Side-chain replacements in a nanobody against an HD domain-containing protein

Target, an HD domain-containing protein: MSTIGAGILAAMPLHTLSDVHGESGLRQRLSLEAERKLPDPERVSAALDFAAELHREDAYGREPYLNHLLRVSIRIVSHYEVHDTDVVVAGLLHDAAEDHAAELAGPHATPAEQTTAALAALTTRFGPRVANLVAAVTNPASEPGEDRHIRYREHVAAALERDPWARVVKISDFTDNGVGILYADEQAVMHKLATKYRPLTGVYRDLITRADTPLAAHVKQHILDQLDTADARFDAILGGAND

Starting nanobody (VHH): EVQLVESGGGLVQPGGSLRLSCAASGRTIGILIMAWYRQAPGKGRELVAGITNRGDTEYADSVKGRFTISRDNAKNTLYLQMNSLRPEDTAVYYCAARRKRYPFDDDFDESSMAYWGQGTLVTVSS

The two are predicted to dock like this:
């Protein structure tokens, strides 16, 4: 029961794999992909252990936050055919600085220093490219009186225009949230999430179709199809009358 | 699992100041979404100020510029600094908290709050 056949693992949709086999199934899938496709799969294992400890109390709906991180990185290596270990590792670590800057920064950093110190810690541990990818997807704090969701959209658009590989990490993250929205606990929660996610699909469509997005044409088409699926799910949740 | 205890309420004259404290136990507040609510006699409970796990803040229009929400993770304590108090600020003030459950699930809807304090009374009166 601890080992699932490689063919079955590869055929199973990621949210189904989470639902049926949980963290253990997701770990087996990522390990299989990393061993087969990446030059230094031990770096993925190290990042996974680090993320598991860092996010140990975090949740993603009814499941541990780690399952979301696993799906993001499996999507990068498997669905996006990205065989770049830094990018796969950044998928696992993409919220480390956003959610846990204080822990990463250590006890002596002031609140103003925490994000910078957290990114420096990631540089030391995982190298400068991983840390730069994480930095590119880490949102700045909002100003008082500012709508933080508008600030988020503006930051995402600007940051991801400048960094094509951060674009890949972030679209995998968004796809997990978007296509997975029907697995949320409650209808009221789905409605809140759909309201916040729906304005982002256009941003990601524009970004993915750019010539400098470092993905094959068939992968870009797959992502566009996934964004269409997410939009259909958002429309169903938000009332359908507008479609 | 999380217990919240408010303090610092009392009687104050219009124009005065108070600082409310909310001591948390059972879990570090650094991973929580937290807020202050208030309930005046005969009225519904309303959001006063909120702070996300990342430190982003939100304020009711009626208190902007006068109230400041903050927290001290080392002391596991949430604060509300209330300046330029008015009679309409008279209410029981409640500390509330919840975990972040999803990306972008960081709003301060009252119905989403999982942990509540008992409240502390603030009376602004001549």
């Amino acid at each position: 029961m601890s080992t699932i056949g490689a063919g079955i693992l590869a055929a199973m949709p990621l949210h189904t794999l989470s639902d049926v086999h949980g963290e253990s199934g997701l770990r087996q899938r990522l390990s299989l992909e990393a061993e087969r496709k990446l030059p230094d799969p031990e770096r993925v294992s190290a990042a996974l252990d680090f993320a598991a400890e860092l996010h140990r109390e975090d949740a993603y709906g009814r499941e541990p936050y780690l399952n979301h991180l696993l799906r993001v990185s499996i999507r990068i290596v498997s669905h996006y055919e990205v065989h770049d270990t830094d990018v796969v590792v950044a998928g696992l670590l993409h919220d480390a600085a956003e959610d846990h800057a204080a822990e990463l920064a250590g006890p002596h950093a002031t609140p103003a220093e925490q994000t910078t110190a957290a990114l420096a810690a990631l540089t030391t541990r995982f190298g400068p490219r991983v840390a730069n990818l994480v930095a590119a997807v880490t949102n700045p704090a909002s100003e008082p009186g500012e709508d933080r969701h508008i600030r988020y959209r503006e930051h995402v658009a600007a940051a991801l225009e400048r960094d094509p590989w951060a674009r890949v990490v972030k679209i995998s993250d968004f796809t997990d949230n978007g296509v997975g929205i029907l697995y949320a606990d409650e209808q009221a929660v789905m409605h809140k999430l759909a309201t916040k996610y729906r304005p982002l699909t256009g941003v990601y469509r524009d970004l993915i179709t750019r010539a400098d997005t470092p993905l094959a044409a068939h992968v870009k088409q797959h992502i566009l199809d996934q964004l269409d699926t997410a939009d259909a799910r958002f429309d169903a949740i938000l009332g359908g009358a507008n479609d | 699992e999380v217990q919240l205890v408010e303090s610092g309420g009392g009687l104050v004259q219009p124009g005065g100041s108070l600082r409310l404290s909310c001591a948390a136990s059972g879990r570090t507040i650094g991973i929580l979404i937290m807020a202050w609510y208030r309930q005046a006699p005969g009225k519904g409970r309303e959001l006063v100020a909120g702070i996300t796990n990342r430190g982003d803040t939100e304020y009711a229009d009626s208190v902007k510029g006068r109230f400041t929400i903050s927290r001290d993770n080392a002391k596991n304590t949430l604060y509300l600094q209330m300046n330029s108090l008015r009679p309409e600020d008279t209410a029981v003030y409640y500390c509330a908290a919840r975990r972040k459950r999803y990306p972008f699930d960081d709003d301060f809807d009252e119905s989403s709050m999982a942990y509540w304090g008992q409240g502390t009374l603030v009376t602004v009166s001549s």

At the starting site, the binder's Tyr102, Pro103 and Phe104 in CDR3 lay against a largely aromatic and aliphatic surface that included target Tyr60, Tyr152, Val189 and Tyr197. Basic binder residues met target Glu57 and Asp99, while acidic ones met target Arg148, Lys192 and Lys196.

All structures and binding changes here came from a computational model, with nothing measured. Numbering is sequential along each chain rather than by an antibody scheme. Each step began from the running best, and its replacements were carried forward only where stated.

1. Pro103Phe + Asp107Val changed CDR3. The proline had rested on target Tyr60 and Asn177, and the aspartate had formed salt bridges with target Lys192 and Lys196. The pair was computed to be strongly unfavorable. The binder could no longer be placed reliably, leaving no new contacts to interpret. Losing proline's backbone constraint, adding bulk or removing the charge could each have contributed.

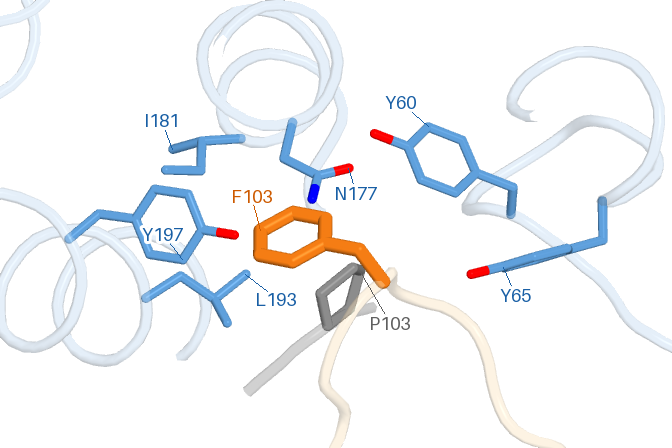
Pro103Phe with target Tyr60, Asn177 and Tyr197, showing the old side chain in gray, the new one in orange and target residues in blue. Throughout, dashed lines are the polar contacts of just the one model drawn; the discussion ignores those that don't recur across predictions.

2. Tyr102Gly removed a CDR3 ring that had touched target Tyr60, Gly61, Ala184, Val189 and Leu193 and hydrogen-bonded to Asp185. This design was predicted to bind worse. Glycine made a backbone hydrogen bond with target Ala59, and binder Phe104 left target Tyr152 while gaining contact with Tyr60. The backbone bond probably could not repay the lost packing.

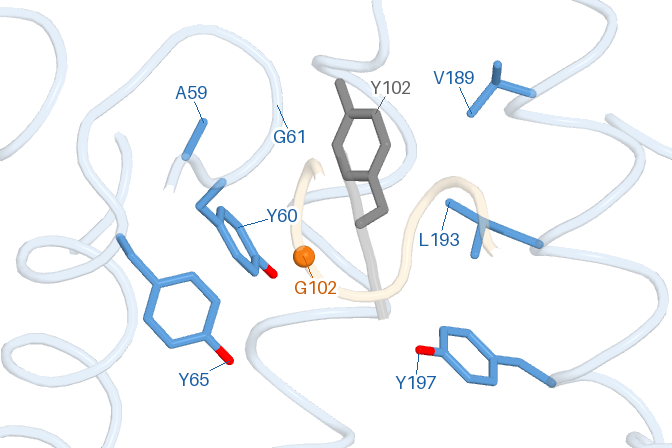
Tyr102Gly with target Ala59, Tyr60, Val189 and Leu193.

3. Ile31Pro + Arg54Tyr replaced a CDR1 residue lying against target Glu57 and a CDR2 residue touching target Glu98 and Asn139. Predicted binding was essentially unchanged, so the starting design stayed. The proline met target Asp58 and His100, and the tyrosine met target Arg148. Salt bridges were both gained and lost elsewhere, suggesting a roughly even trade.

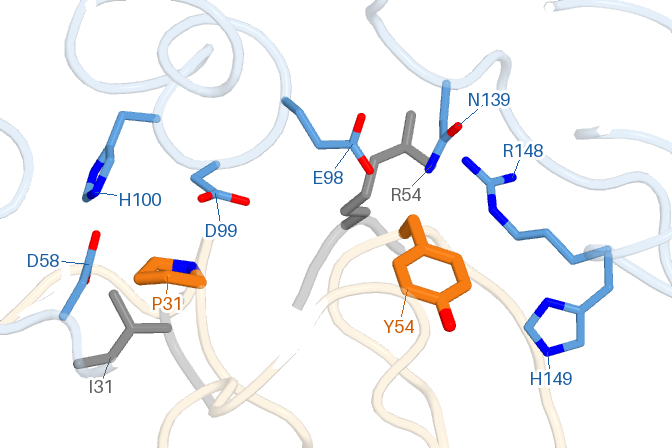
Ile31Pro + Arg54Tyr with target Asp58, Glu98, His100 and Arg148.

4. Asp106Tyr + Asp109Tyr exchanged CDR3 carboxylates that had paired with target Arg148 and Lys192, respectively. The result was computed to be unfavorable. Binder Tyr106 hydrogen-bonded to target Glu98, whereas Tyr109 found no stable partner. This basic part of the target likely suited negative charges better than neutral rings.

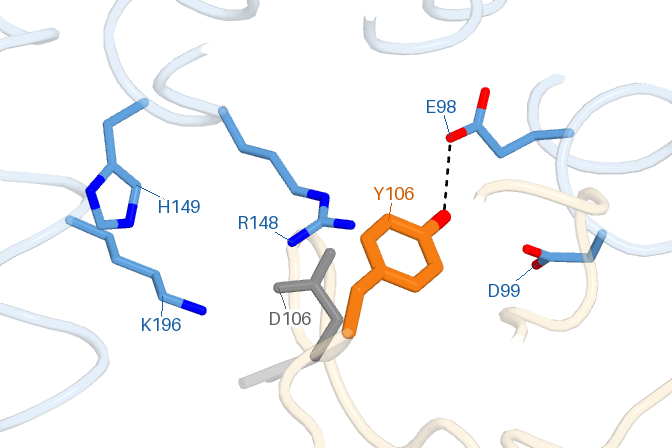
Asp106Tyr with target Glu98, Arg148 and Lys196.

5. Tyr102Ser + Phe104Leu replaced the aromatics flanking binder Pro103. The tyrosine had spanned target Tyr60 and Val189, while the phenylalanine had nestled among target His149, Tyr152, Lys196, Tyr197 and Leu200. The variant was predicted to bind far worse, and no dependable bound arrangement emerged. The smaller side chains may have left too much of that surface uncovered.

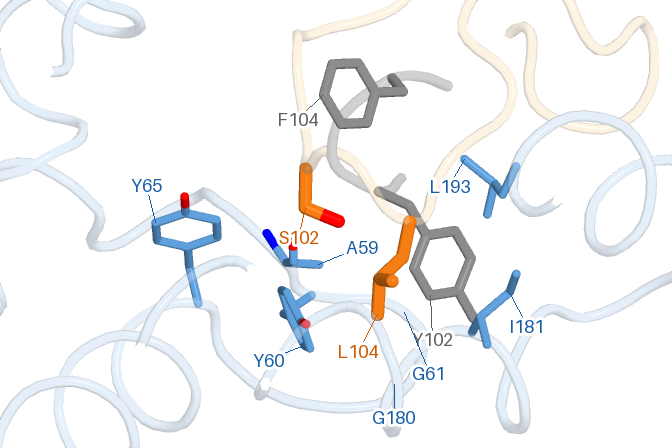
Tyr102Ser + Phe104Leu with target Tyr60, Tyr65, Ile181 and Leu193.

6. Thr28Val swapped a hydroxyl for a methyl at a CDR1 position with no persistent target contact. It was computed to be favorable and became the running best. Valine had no persistent contact either, but hydrogen bonds appeared from binder Asn53 to the target's Asp99 backbone and from binder Lys100 to target Ala59 and Tyr65. Some contacts with target Glu57 and Tyr60 disappeared. The benefit was presumably indirect, perhaps through how the loops settled.

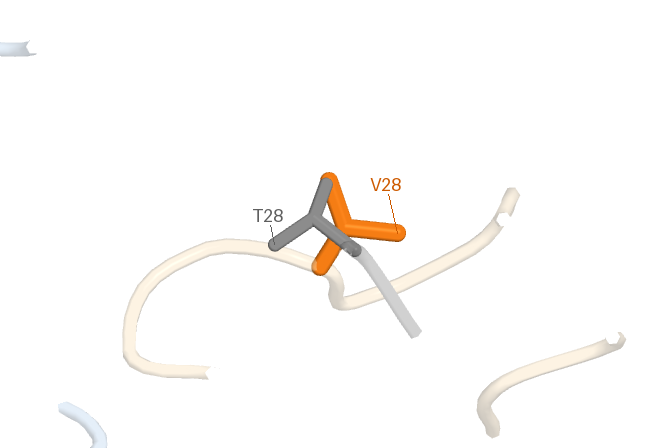
Thr28Val, with no target residue near enough to draw.

7. Tyr102Leu put an aliphatic side chain where the ring still touched target Gly61, Ala184, Val189 and Leu193 and hydrogen-bonded to Asp185. Predicted binding was far worse, with no trustworthy placement of the binder. Hydrophobicity alone apparently could not substitute for a flat ring with a hydroxyl. The contacts did not explain why glycine had cost less in the earlier background.

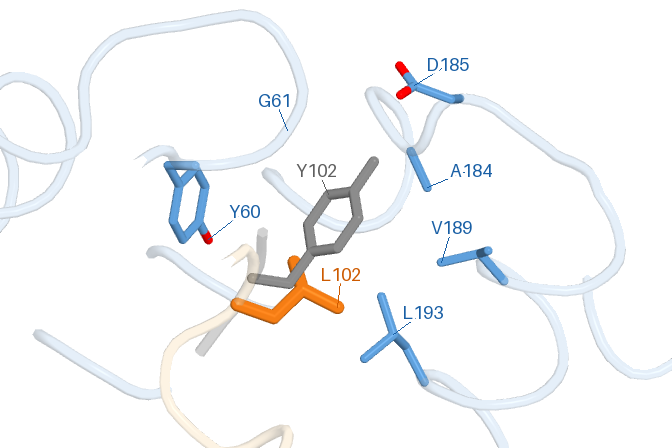
Tyr102Leu with target Gly61, Asp185, Val189 and Leu193.

8. Ile31Ser + Arg99Tyr changed a CDR1 isoleucine that now lacked a regular partner and a CDR3 arginine resting on target Glu57. The design was predicted to bind better, and both replacements were kept. Serine hydrogen-bonded to target His100 and Glu103, and tyrosine maintained the packing against target Glu57. Binder Arg27 also switched its salt bridge from target Glu57 to Glu103. A small hydroxyl side chain plausibly suited this polar helix, although the step did not separate the replacements.

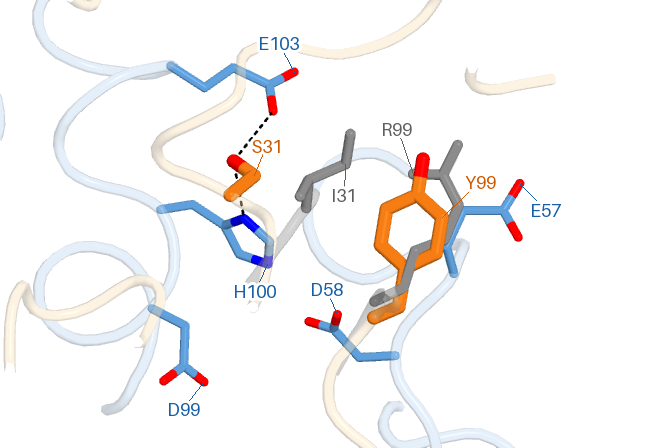
Ile31Ser + Arg99Tyr with target Glu57, His100 and Glu103, the old binder superimposed on the new pose.

9. Ile29Val + Ser112Thr made conservative changes in CDR1 and CDR3, where neither residue had consistently touched the target. The pair was computed to be favorable and joined the running best. The new residues made no lasting target contact, and binder Asp107 lost its salt bridge with target Lys192. The contacts left this gain unexplained.

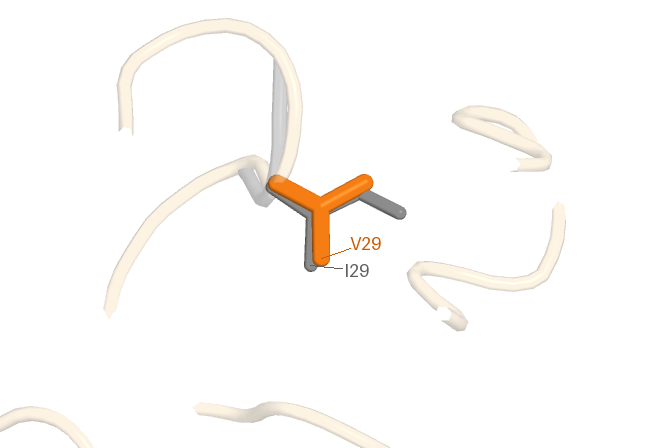
Ile29Val, with no target residue within drawing range.

10. Tyr99Arg + Lys100Arg altered neighbors in CDR3. The tyrosine had leaned on target Glu57, and the lysine had paired with target Asp95 and Asp99 while hydrogen-bonding to Ala59 and Tyr65. The step was computed to be strongly unfavorable. Binder Arg99 still touched target Glu57. Binder Arg100 retained target Tyr65 and Asp99 but lost Asp58, Ala59 and Asp95. Its broad guanidinium may have fitted this acidic site less well than lysine's compact amine, though the reversion at 99 could also have mattered.

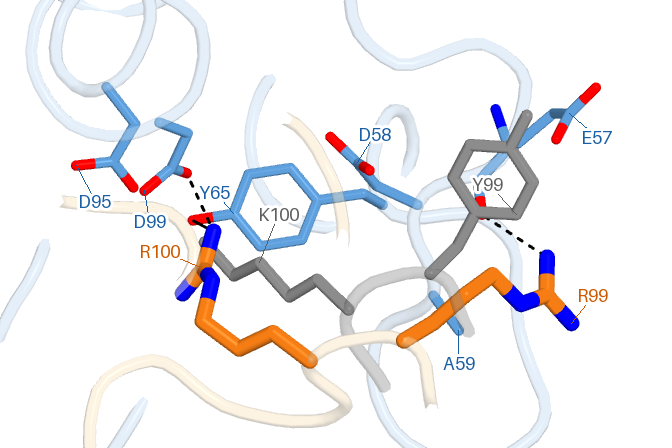
Tyr99Arg + Lys100Arg with target Glu57, Tyr65, Asp95 and Asp99.

11. Arg54Tyr + Asp107Trp placed aromatics at a CDR2 position touching target Glu98 and a CDR3 position just grazing target Lys192. The variant was predicted to bind worse. Tyrosine contacted target Glu98, Asp99 and Arg148, tryptophan found no stable partner, and binder Arg101 lost its backbone bond to target Gly61. Arg54Tyr had been part of a neutral pair in step 3, which cast some suspicion on the tryptophan without isolating it.

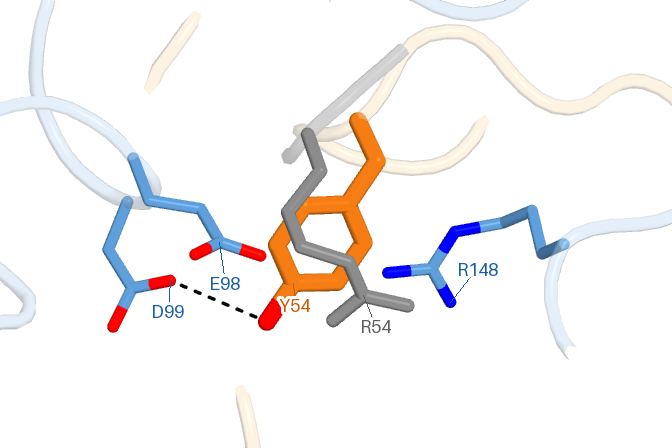
Arg54Tyr with target Glu98, Asp99 and Arg148.

12. Arg101Trp changed the CDR3 residue whose backbone hydrogen-bonded to that of target Gly61. On its own, it was computed to be strongly unfavorable. Tryptophan lay against target Ala59 and Gly61 and still bonded to the latter, but binder Tyr102 lost target Val189, and binder Phe104 lost its packing with target Tyr152 and Lys196. The bulky indole probably displaced the neighboring aromatics.

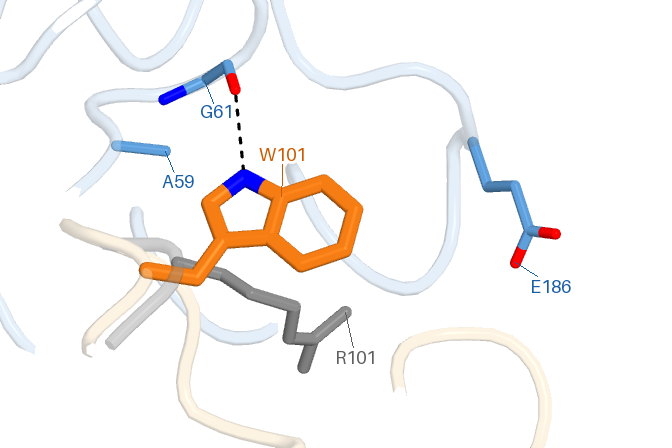
Arg101Trp with target Ala59, Gly61 and Glu186.

13. Ser31Gln lengthened the CDR1 side chain that hydrogen-bonded to target His100 and Glu103. This design was predicted to bind far worse. Glutamine kept the bond to Glu103 but lost His100, while binder Arg27 lost its hydrogen bond to target Leu54 and its salt bridge with target Glu103. Polarity seemed insufficient here without serine's short reach.

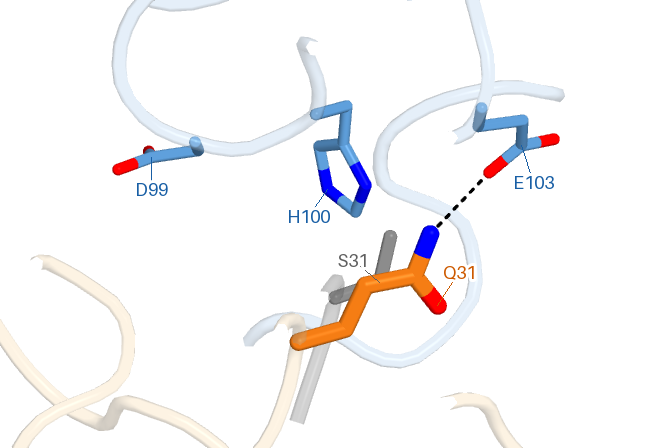
Ser31Gln with target Asp99, His100 and Glu103.

14. Asn53Lys + Tyr102Val replaced a CDR2 asparagine bonded to the target's Asp99 backbone and the CDR3 tyrosine, which now contacted target Ala59 and Val189. The combination was computed to be strongly unfavorable, and its binding geometry was too uncertain to read. Loss of the ring was a plausible cause given the other replacements at 102, but the lysine's share remained unknown.

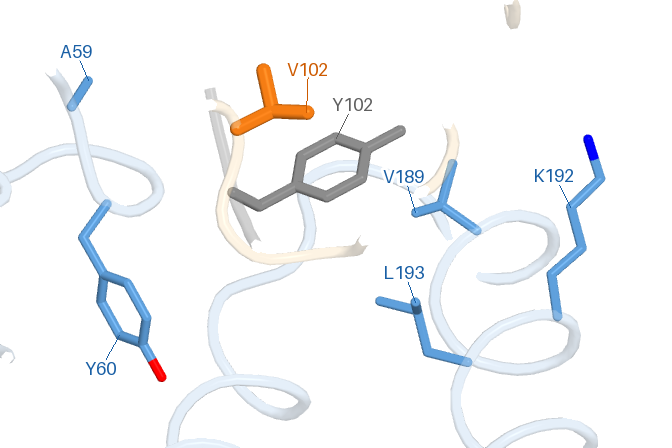
Tyr102Val with target Ala59, Tyr60, Val189 and Leu193.

15. Val28Thr + Ser31Ile restored starting residues in CDR1. Valine had only brushed target Ala102 and Glu103, whereas serine had bonded to target His100 and Glu103. The variant was predicted to bind worse. Threonine made the same glancing contact as valine, and isoleucine pressed against serine's former partners without hydrogen bonds. That fitted a preference for a small polar residue at 31, although undoing step 6 may have contributed.

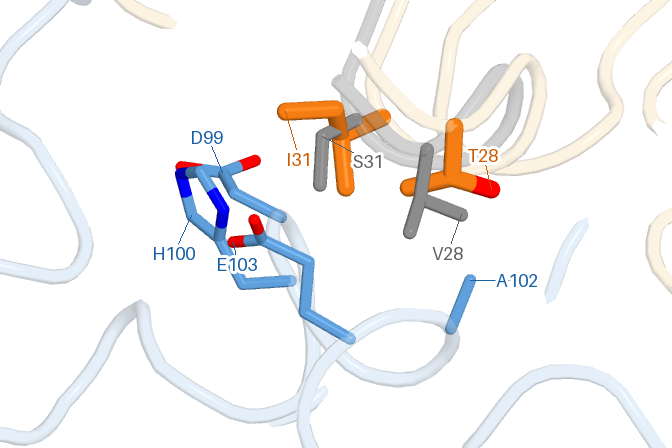
Val28Thr + Ser31Ile with target His100, Ala102 and Glu103.

16. Ser31Tyr + Phe104Glu changed the same serine, bonded to target His100 and Glu103, and the CDR3 ring lying against target Tyr152 and Lys196. The pair was computed to be strongly unfavorable. Tyrosine hydrogen-bonded to target Leu54, Arg56 and Glu103, and glutamate to target Tyr152. However, binder Arg27 lost its bond to target Leu54, as did binder Lys100 to target Tyr65. Crowding in CDR1, or the cost of putting a charge against an aromatic surface, may have outweighed the new bonds.

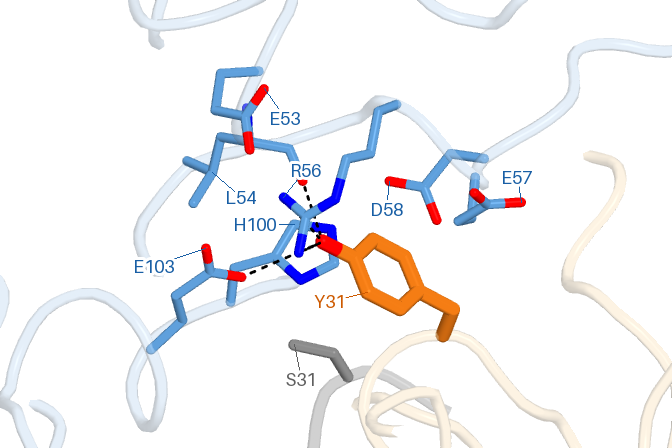
Ser31Tyr with target Leu54, Arg56, His100 and Glu103.

The overall best was the design from step 9, carrying Thr28Val + Ile29Val + Ile31Ser + Arg99Tyr + Ser112Thr. It was predicted to bind far better than the start, with a confidently modelled interface.

Final sequence: EVQLVESGGGLVQPGGSLRLSCAASGRVVGSLIMAWYRQAPGKGRELVAGITNRGDTEYADSVKGRFTISRDNAKNTLYLQMNSLRPEDTAVYYCAARYKRYPFDDDFDESTMAYWGQGTLVTVSS

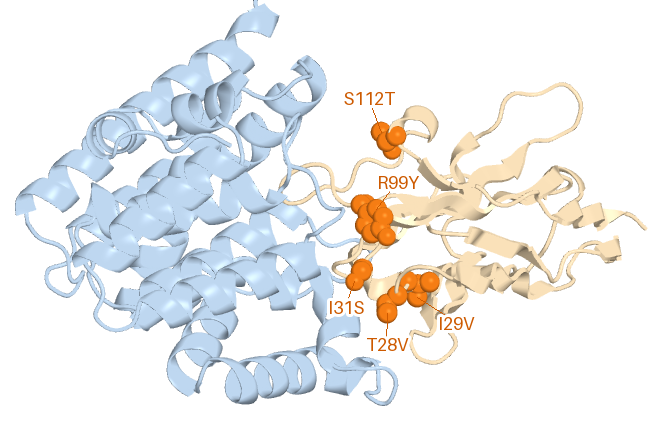
The whole final complex, with the target pale blue, the binder pale orange and side chains that differ from the start as orange spheres.

Against this target, the predictions favored keeping the binder's CDR3 stretch from Lys100 to Phe104. Lysine reached target Asp95 and Asp99, Arg101 bonded to the target backbone, and Tyr102, Pro103 and Phe104 covered target Val189, Tyr60 and Tyr152. Single replacements supported Arg101 and Tyr102, while evidence for the others came from pairs. Paired changes also suggested keeping acidic residues such as binder Asp106 opposite target Arg148 and Lys192.

In CDR1, the predictions favored a small hydrogen-bonding serine at 31, facing target His100 and Glu103, and valine at 28, which seemed to act indirectly. Binder Val29, Tyr99 and Thr112 arrived in favorable pairs without individual credit. The changes to avoid, as computed, were removing the aromatic rings at 102 and 104, putting tryptophan at 101, enlarging residue 31, and trading CDR3 aspartates for hydrophobic or aromatic side chains.